# Fitting a nanobody to a Chitinophaga DUF4348 domain-containing protein

How do you cover a hydrophobic patch that has charged groups all around it? This site on a DUF4348 domain-containing protein from Chitinophaga mixes nonpolar side chains on β-strands with acidic and basic neighbours. Burying the nonpolar surface is generally favourable, but polar groups that lose their water along the way need new partners.

Target sequence: MSRKRNRRVLLIFALLFYFFKSVGQQYSCCDREIKPFIEAFREAESGEMDYTDTFKKSIRLIFEKEFDDSIMVMLDDSIIYNSMIITNKPYAPRAKFIDVDYSMKKDTPYLVIKRADGKCIWFYLIPGHRVAYINYFKDPGVWMVELSNIHRQYI

Starting nanobody: QVQLQESGGGLVQPGGSLRLSCAASGDFSKVRMVGWYRQAPGHQRELVAVKIRSGIEIYTESVKGRFTISRDNARKMVYLQMNSLKPEDTAVYYCNADSGAGRYPGSDDYEYWGQGTQVTVSS

A model of the two together, with the target as the first chain:
């Protein structure tokens, strides 16, 4: 009796603790001082693609060079990617694309991007800014994210 | 293609200032991210500063507050203003430009490096 009750009580506390982490405390593990830069809307130049369509609920995440990390990406509370990203090796692509479809979302969702060491960044998605350029700089240990309406040419 | 050439290095006393310049030639308009790196003898090349076209600037901790990166698109120039120089800042400084990531190993077309300029801080 006591062990079954203790496990049920532990599960209830774990669910409550998880709920509070999902609503507010999950942002506490992210650097609240680091926000994505939102590039002003611009026209595509030669070789670029226009990703402005404000009715299309999708975004391409572009993990640029210098990754050799386990990366987790969450859309709201759902893990949508959890694997290695390698962009810093001669035999690997110098960018990793992850396409996120959020057409099923009624409200404006957010993304959380997290390294295995716990360093993370979060941001709300913005209609028309459908490309995110993502970098991490180990010194000083910060994320850099730029939201854009323009997809640069990757050959 | 983008070609980069640094200038403005030299010998300076501790507490002094230098301004490094990096002249770009070629299709600089595609360059989204510019940076300065440095390498002292026997050390790995390390980040000094990065600036993206959108305005974000990132500095290594040891230079924060003393160094300022800037970019002039009309003149195709990247600058590093270095104030309050210390002997530990002695290194070869390299300009870097990144216009995108290639999908194939061995391609240099999307990341470009200058030849470097020596900065020596000694009394």
């Amino acid at each position: 009796m006591s062990r079954k009750r203790n496990r049920r009580v532990l599960l209830i506390f774990a669910l409550l603790f998880y709920f509070f982490k999902s609503v507010g405390q999950q942002y506490s593990c992210c650097d609240r001082e680091i926000k994505p830069f939102i590039e002003a809307f611009r026209e595509a130049e030669s070789g670029e693609m226009d990703y402005t369509d404000t009715f299309k609920k999708s975004i391409r995440l572009i993990f640029e060079k210098e990754f050799d990390d386990s990366i987790m990406v969450m859309l709201d509370d759902s893990i949508i990617y959890n694997s290695m990203i390698i962009t810093n090796k001669p035999y690997a692509p110098r960018a990793k694309f992850i396409d996120v479809d959020y057409s099923m979302k009624k409200d404006t969702p957010y993304l959380v991007i997290k390294r295995a060491d716990g360093k993370c960044i979060w941001f709300y998605l913005i209609p028309g800014h459908r490309v995110a350029y993502i970098n991490y700089f180990k010194d000083p240990g910060v994320w850099m994210v730029e939201l854009s309406n323009i997809h640069r040419q990757y050959i | 293609q983008v070609q980069l050439q640094e200038s403005g290095g030299g010998l300076v006393q501790p507490g002094g200032s230098l301004r490094l310049s990096c002249a770009a030639s070629g299709d600089f308009s595609k360059v989204r991210m510019v940076g300065w790196y440095r390498q002292a003898p026997g050390h790995q090349r390390e980040l000094v500063a990065v600036k993206i076209r959108s305005g974000i600037e990132i500095y290594t901790e040891s230079v924060k507050g003393r160094f300022t990166i800037s970019r002039d698109n009309a003149r195709k120039m990247v600058y590093l203003q270095m104030n309050s120089l210390k002997p530990e800042d002695t290194a070869v400084y390299y300009c870097n430009a990144d216009s995108g990531a290639g999908r194939y190993p061995g391609s240099d077309d999307y990341e470009y490096w200058g030849q470097g300029t020596q900065v020596t801080v000694s009394s």

All structures and binding changes here are computed, not measured. Numbering is sequential along each chain and follows no antibody scheme.

At the start, the binder's CDR2 lays Val50, Ile52, Ile56 and Ile58 across a patch that includes target Phe37, Phe137, Val142 and Met144. Binder Arg32 forms salt bridges with target Glu64 and Glu146, while binder Asp98 and Glu111 pair with target Lys65.

## Step 1: Ile58 to Val and Tyr110 to Pro

Binder Ile58, which rests against target Phe137, Pro140, Val142 and Met144, becomes Val. In CDR3, Tyr110, which only grazes target Ile155, becomes Pro. Set against the starting design, the variant's predicted affinity comes out ahead, and both mutations are kept.

Val58 retains the same partners, and Pro110 has no lasting contact. The binder repositions, with its Tyr37 hydrogen bonding to target Glu66 and its Tyr104 meeting target Lys89 and Pro90, although its Glu111 loses the salt bridge to target Lys65. The gain may come from this reseating, but neither mutation can be credited alone.

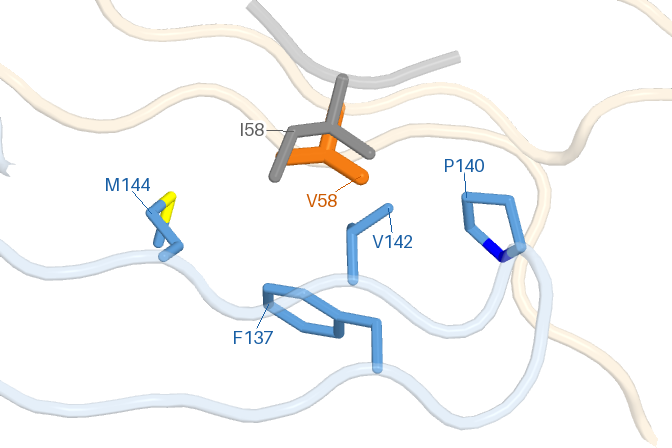
Binder Ile58 to Val, with the old side chain in gray, the new one in orange, and target Phe137, Pro140, Val142 and Met144 in blue. Dashes in these pictures mark polar contacts in a single prediction; the discussion ignores those that don't recur across predictions.

## Step 2: Ile52 to Ser

Binder Ile52, a CDR2 residue lying against target Met144, becomes Ser. The model rates this as probably a better binder than the best design so far, so Ser52 is carried forward.

Ser52 hydrogen bonds to target Glu146. Binder Met33 now reaches target Met144 and binder Asp98 pairs with target Lys65, while hydrogen bonds from binder Tyr37 and Gly106 disappear. A hydroxyl likely suits the nearby carboxylate better than a hydrocarbon does.

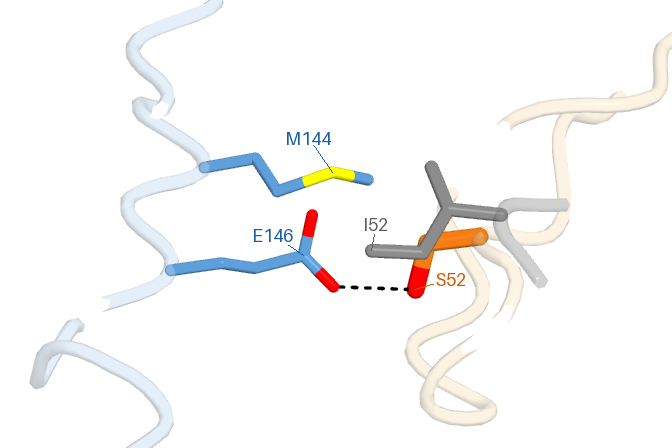
Binder Ile52 to Ser, beside target Met144 and Glu146.

## Step 3: Arg103 to Tyr and Tyr104 to Asp

In the binder's CDR3, Arg103, which has no consistent partner, becomes Tyr. Its neighbour Tyr104, which lies along target Thr87, Asn88 and Lys89, becomes Asp. Against the target, this variant is predicted to perform worse than the best design so far, and it is dropped.

Tyr103 contacts target Ile155, but Asp104 merely brushes target Pro93. Salt bridges appear from binder Asp109 to target Arg94 and from binder Glu111 to target Lys65. Losing the aromatic packing at 104 may outweigh these gains, though the two mutations cannot be separated.

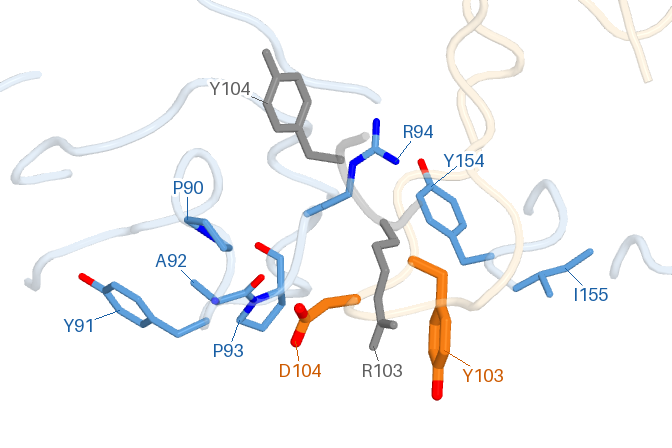
Binder Arg103 to Tyr and Tyr104 to Asp, with the old binder overlaid on the new pose, near target Pro90 through Arg94, Tyr154 and Ile155.

## Step 4: Ile56 to Gly

Binder Ile56 in CDR2, which touches target Phe37, Met144 and Glu146, becomes Gly. Computed affinity comes out ahead of the best design so far, and Gly56 stays.

The Gly56 backbone hydrogen bonds to target Glu146, and the binder settles differently. Its framework Leu47 makes a backbone-to-backbone hydrogen bond with target Asp139, and its Val50 reaches target Met144. Binder Ser54 leaves target Phe37 and Glu146 for Glu39, and binder Arg53 moves away from the like charge of target Arg42. Removing the side chain plausibly lets the main chain approach the carboxylate.

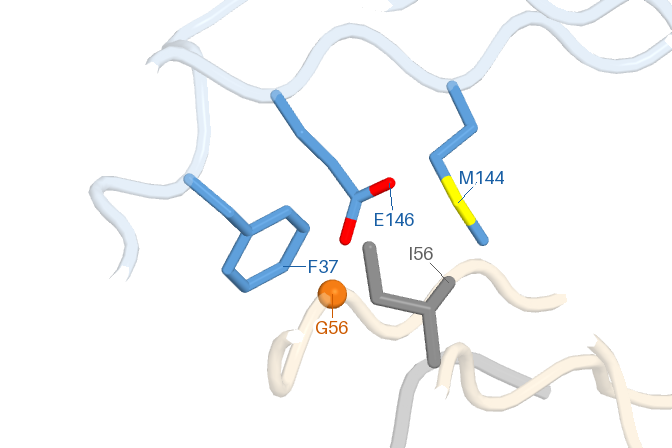
Binder Ile56 to Gly, with target Phe37, Met144 and Glu146.

## Step 5: Gly56 to Arg

Binder Gly56, with its backbone bond to target Glu146, becomes Arg. By prediction, this is probably a worse binder than the best design so far, so Gly56 remains.

Arg56 contacts target Met144 and hydrogen bonds to the backbone of target Lys35. The binder moves, undoing the Leu47, Val50 and Ser54 contacts it gained in step 4 and returning its Arg53 toward target Arg42. Since Ile and Arg both trail Gly, bulk seems a likelier problem than charge.

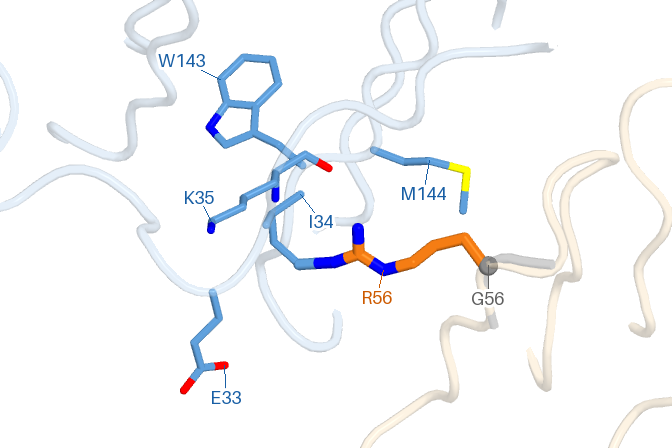
Binder Gly56 to Arg, with the old binder overlaid on the new pose, near target Glu33, Ile34, Lys35, Trp143 and Met144.

## Step 6: Ser52 to Ile

Binder Ser52, hydrogen bonded to target Glu146, reverts to Ile. In the model, this variant performs worse against the target than the best design so far, and it is set aside.

Ile52 presses against target Phe37, Met144 and Glu146, but its side chain cannot hydrogen bond. In the altered pose, binder Lys30 bonds to the backbone of target Ser46, binder Ser54 swaps target Glu39 for Glu146, and binder Leu47 loses its bond to target Asp139. Added nonpolar contact apparently does not make up for the hydroxyl.

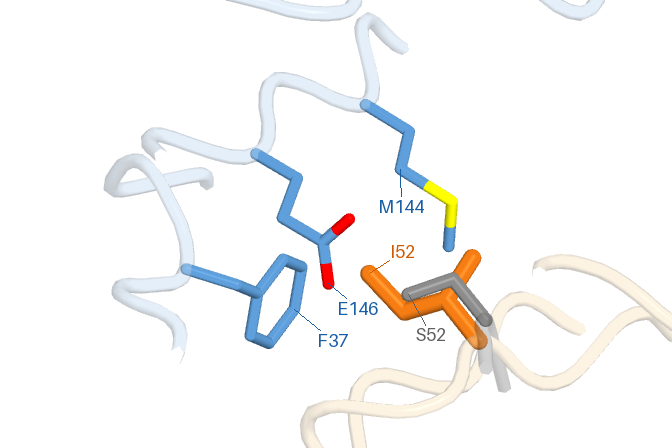
Binder Ser52 to Ile, with target Phe37, Met144 and Glu146.

## Step 7: Met33 to Ile and Arg53 to His

Binder Met33 in CDR1, which sits on target Phe137 and Met144, becomes Ile. Binder Arg53 in CDR2, salt bridged to target Glu45, becomes His. The pair's predicted affinity comes out behind the best design so far, and neither is kept.

Ile33 only skims target Lys65, Asn135, Phe137 and Met144, and His53 finds no regular partner. Binder Arg103 gains a salt bridge to target Glu66, but binder Leu47 loses its backbone bond. Looser packing, the missing Arg53 salt bridge or both could be responsible.

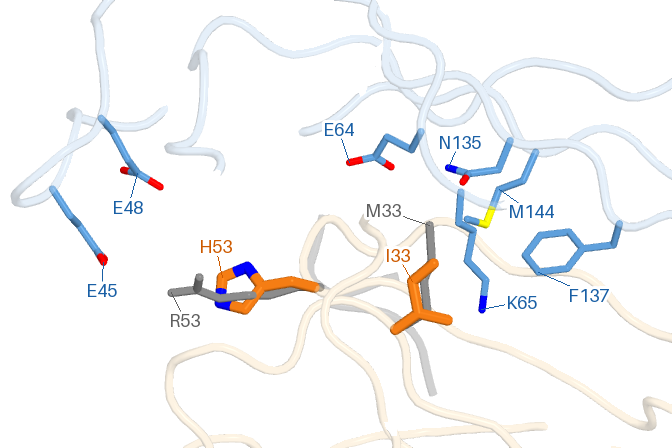
Binder Met33 to Ile and Arg53 to His, with target residues including Glu45, Lys65, Asn135, Phe137 and Met144.

## Step 8: Ser52 to Ala

Binder Ser52 becomes Ala, removing the hydroxyl from a residue that bonds to target Glu146. The calculation marks this as probably a worse binder than the best design so far, so Ser52 is retained.

Ala52 touches target Glu146 without a hydrogen bond. The binder reorients, gaining CDR1 hydrogen bonds but losing its Leu47 backbone bond and its Arg53 salt bridge. With both Ala and Ile behind Ser, small size alone looks insufficient, and the hydroxyl probably matters.

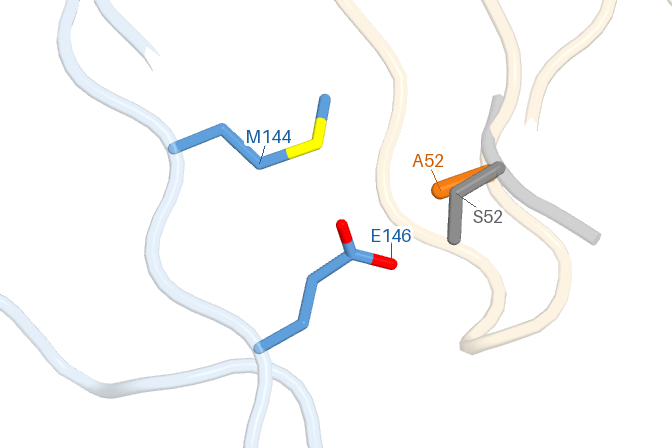
Binder Ser52 to Ala, beside target Met144 and Glu146.

## Step 9: Met33 to Phe

Binder Met33, in contact with target Phe137 and Met144, becomes Phe. Against the target, this variant is predicted to perform better than the best design so far, and Phe33 is carried forward.

The ring keeps those partners and adds target Lys65 and Asn135. A broad, rigid side chain probably fills this space more completely. That seems to outweigh the loss of backbone hydrogen bonds from binder Ser99 and Gly100, and the approach of binder Arg53 to target Arg42 and Arg152.

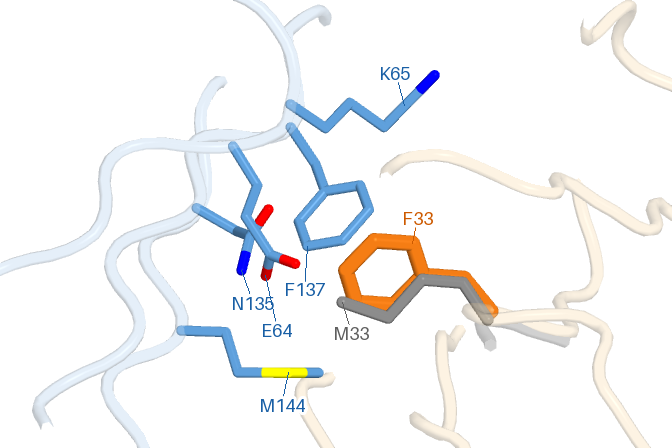
Binder Met33 to Phe, among target Glu64, Lys65, Asn135, Phe137 and Met144.

## Step 10: Ser54 to Asn

Binder Ser54 in CDR2, which touches and hydrogen bonds to target Glu39, becomes Asn. Modelled affinity comes out even with the best design so far, so Ser54 stays.

Asn54 still touches target Glu39 but bonds to Glu146 instead. Exchanging one carboxylate partner for another is plausibly an even trade.

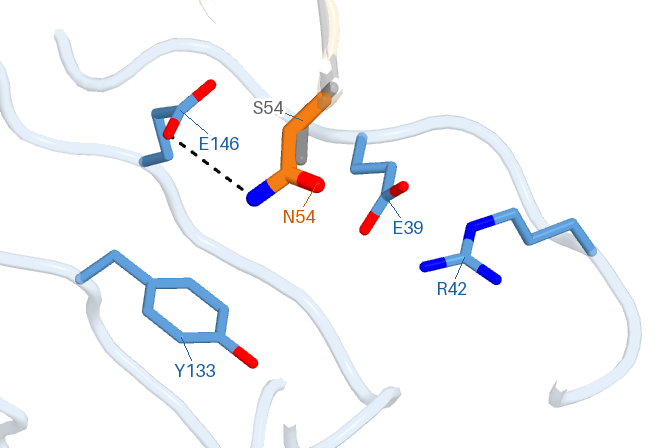
Binder Ser54 to Asn, with target Glu39, Arg42, Tyr133 and Glu146.

## Step 11: Gly102 to Val

Binder Gly102 in CDR3, which lightly brushes target Arg94, Gln153 and Tyr154, becomes Val. Relative to the best design so far, the model calls this probably a neutral change, and it is not adopted.

Val102 makes only glancing contact with target Glu64 and Arg94, so it likely buries little extra surface.

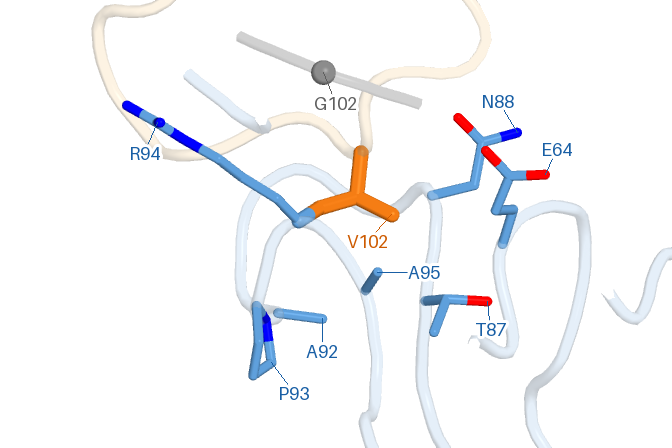
Binder Gly102 to Val, with the old binder overlaid on the new pose, near target Glu64, Thr87, Asn88 and Ala92 through Ala95.

## Step 12: Ala101 to Pro

Binder Ala101 in CDR3, just within reach of target Glu64, Arg152 and Tyr154, becomes Pro. The variant is expected to perform on par with the best design so far, and Ala101 remains.

Pro101 sits more snugly, against target Glu64 and Arg94. The contacts do not explain why this brings no gain.

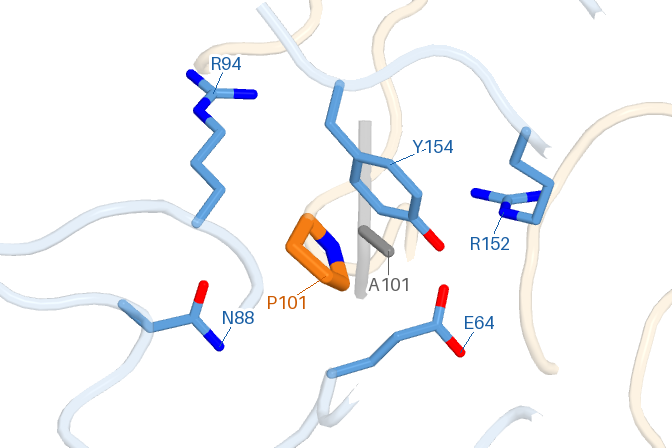
Binder Ala101 to Pro, with target Glu64, Asn88, Arg94, Arg152 and Tyr154.

## Step 13: Gly102 to Gln

Binder Gly102, still only grazing target Arg94, Gln153 and Tyr154, becomes Gln. Predicted affinity comes out level with the best design so far, which keeps Gly102.

Gln102 hydrogen bonds to target Arg152. That bond may only repay the cost of desolvating and ordering a flexible side chain. Taken with the Val result, this suggests a tolerant position.

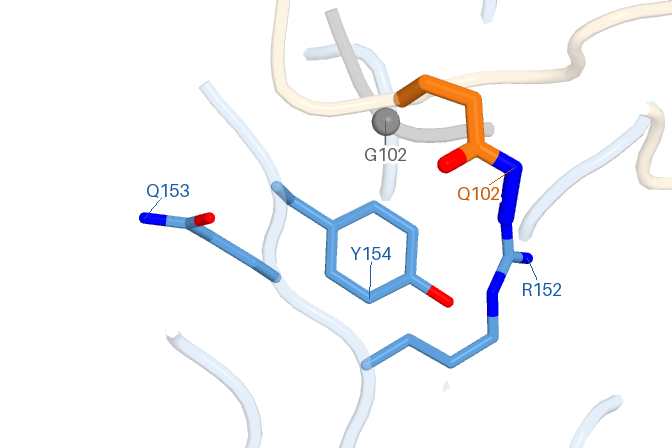
Binder Gly102 to Gln, beside target Arg152, Gln153 and Tyr154.

## Step 14: Asp109 to Gly

Binder Asp109 in CDR3, which lies against target Arg94 in a salt bridge, becomes Gly. As computed, this is probably a neutral change from the best design so far, and Asp109 stays.

Gly109 has no persistent contact with the target. The ion pair apparently adds little net benefit, perhaps because water solvates the separated charges about as well.

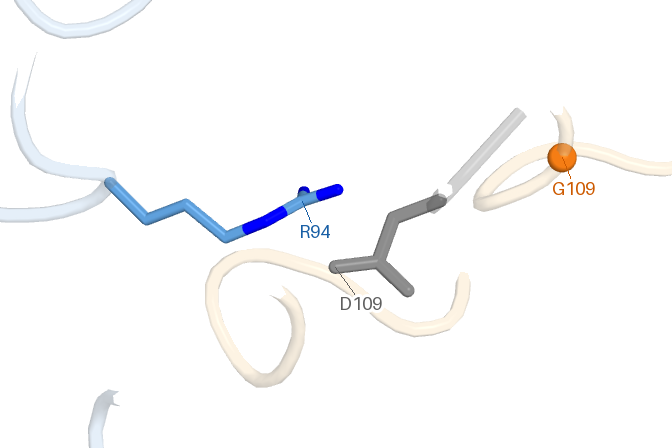
Binder Asp109 to Gly, beside target Arg94.

## Step 15: Arg32 to Leu

Binder Arg32 in CDR1 becomes Leu. The Arg forms salt bridges with target Glu64 and Glu146 but also leans on the positively charged target Arg152. Against the target, the variant's predicted performance is on par with the best design so far, so Arg32 is retained.

Leu32 still contacts target Arg152, which gains a hydrogen bond from binder Ser54 and no longer has binder Arg53 close by. Relief of repulsion may offset the lost salt bridges.

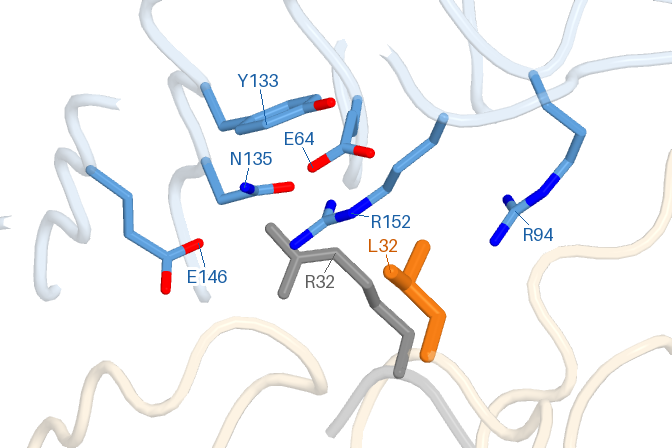
Binder Arg32 to Leu, with target Glu64, Arg94, Tyr133, Asn135, Glu146 and Arg152.

## The resulting design and what the target wants

The best design overall comes from step 9 and carries Met33 to Phe, Ile52 to Ser, Ile56 to Gly, Ile58 to Val and Tyr110 to Pro. It is predicted to bind far better than the starting nanobody, and its interface is modelled with confidence.

Final sequence: QVQLQESGGGLVQPGGSLRLSCAASGDFSKVRFVGWYRQAPGHQRELVAVKSRSGGEVYTESVKGRFTISRDNARKMVYLQMNSLKPEDTAVYYCNADSGAGRYPGSDDPEYWGQGTQVTVSS

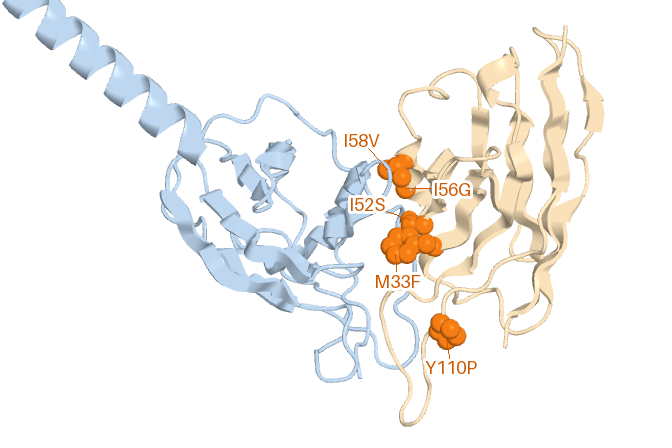
The whole final complex, with the target in pale blue, the binder in pale orange and the side chains that differ from the start as orange spheres.

The predictions favour hydrophobic cover over target Phe137, Val142 and Met144. An aromatic ring at binder position 33 supplies it, supported by Leu47, Val50 and Val58, although Val58 was introduced only together with Pro110.

Beside that patch, they favour small hydrogen-bonding partners for target Glu146: a hydroxyl at binder position 52 and the bare backbone of Gly at 56. This combination also goes with a backbone bond from binder Leu47 to target Asp139.

Salt bridges surround this core, including binder Arg53 with target Glu45 and binder Asp98 and Glu111 with target Lys65, but not every ion pair appears necessary. Binder Arg32 and Asp109 can each be replaced with little predicted change, and positions 54, 101 and 102 tolerate the substitutions tried.

The predictions argue against bulk at binder position 56 and nonpolar side chains at 52. They also disfavour Ile33 with His53 and Tyr103 with Asp104, each tested only as a pair. Overall, they favour a binder that fills the nonpolar patch and meets the neighbouring carboxylate with compact hydrogen-bond donors.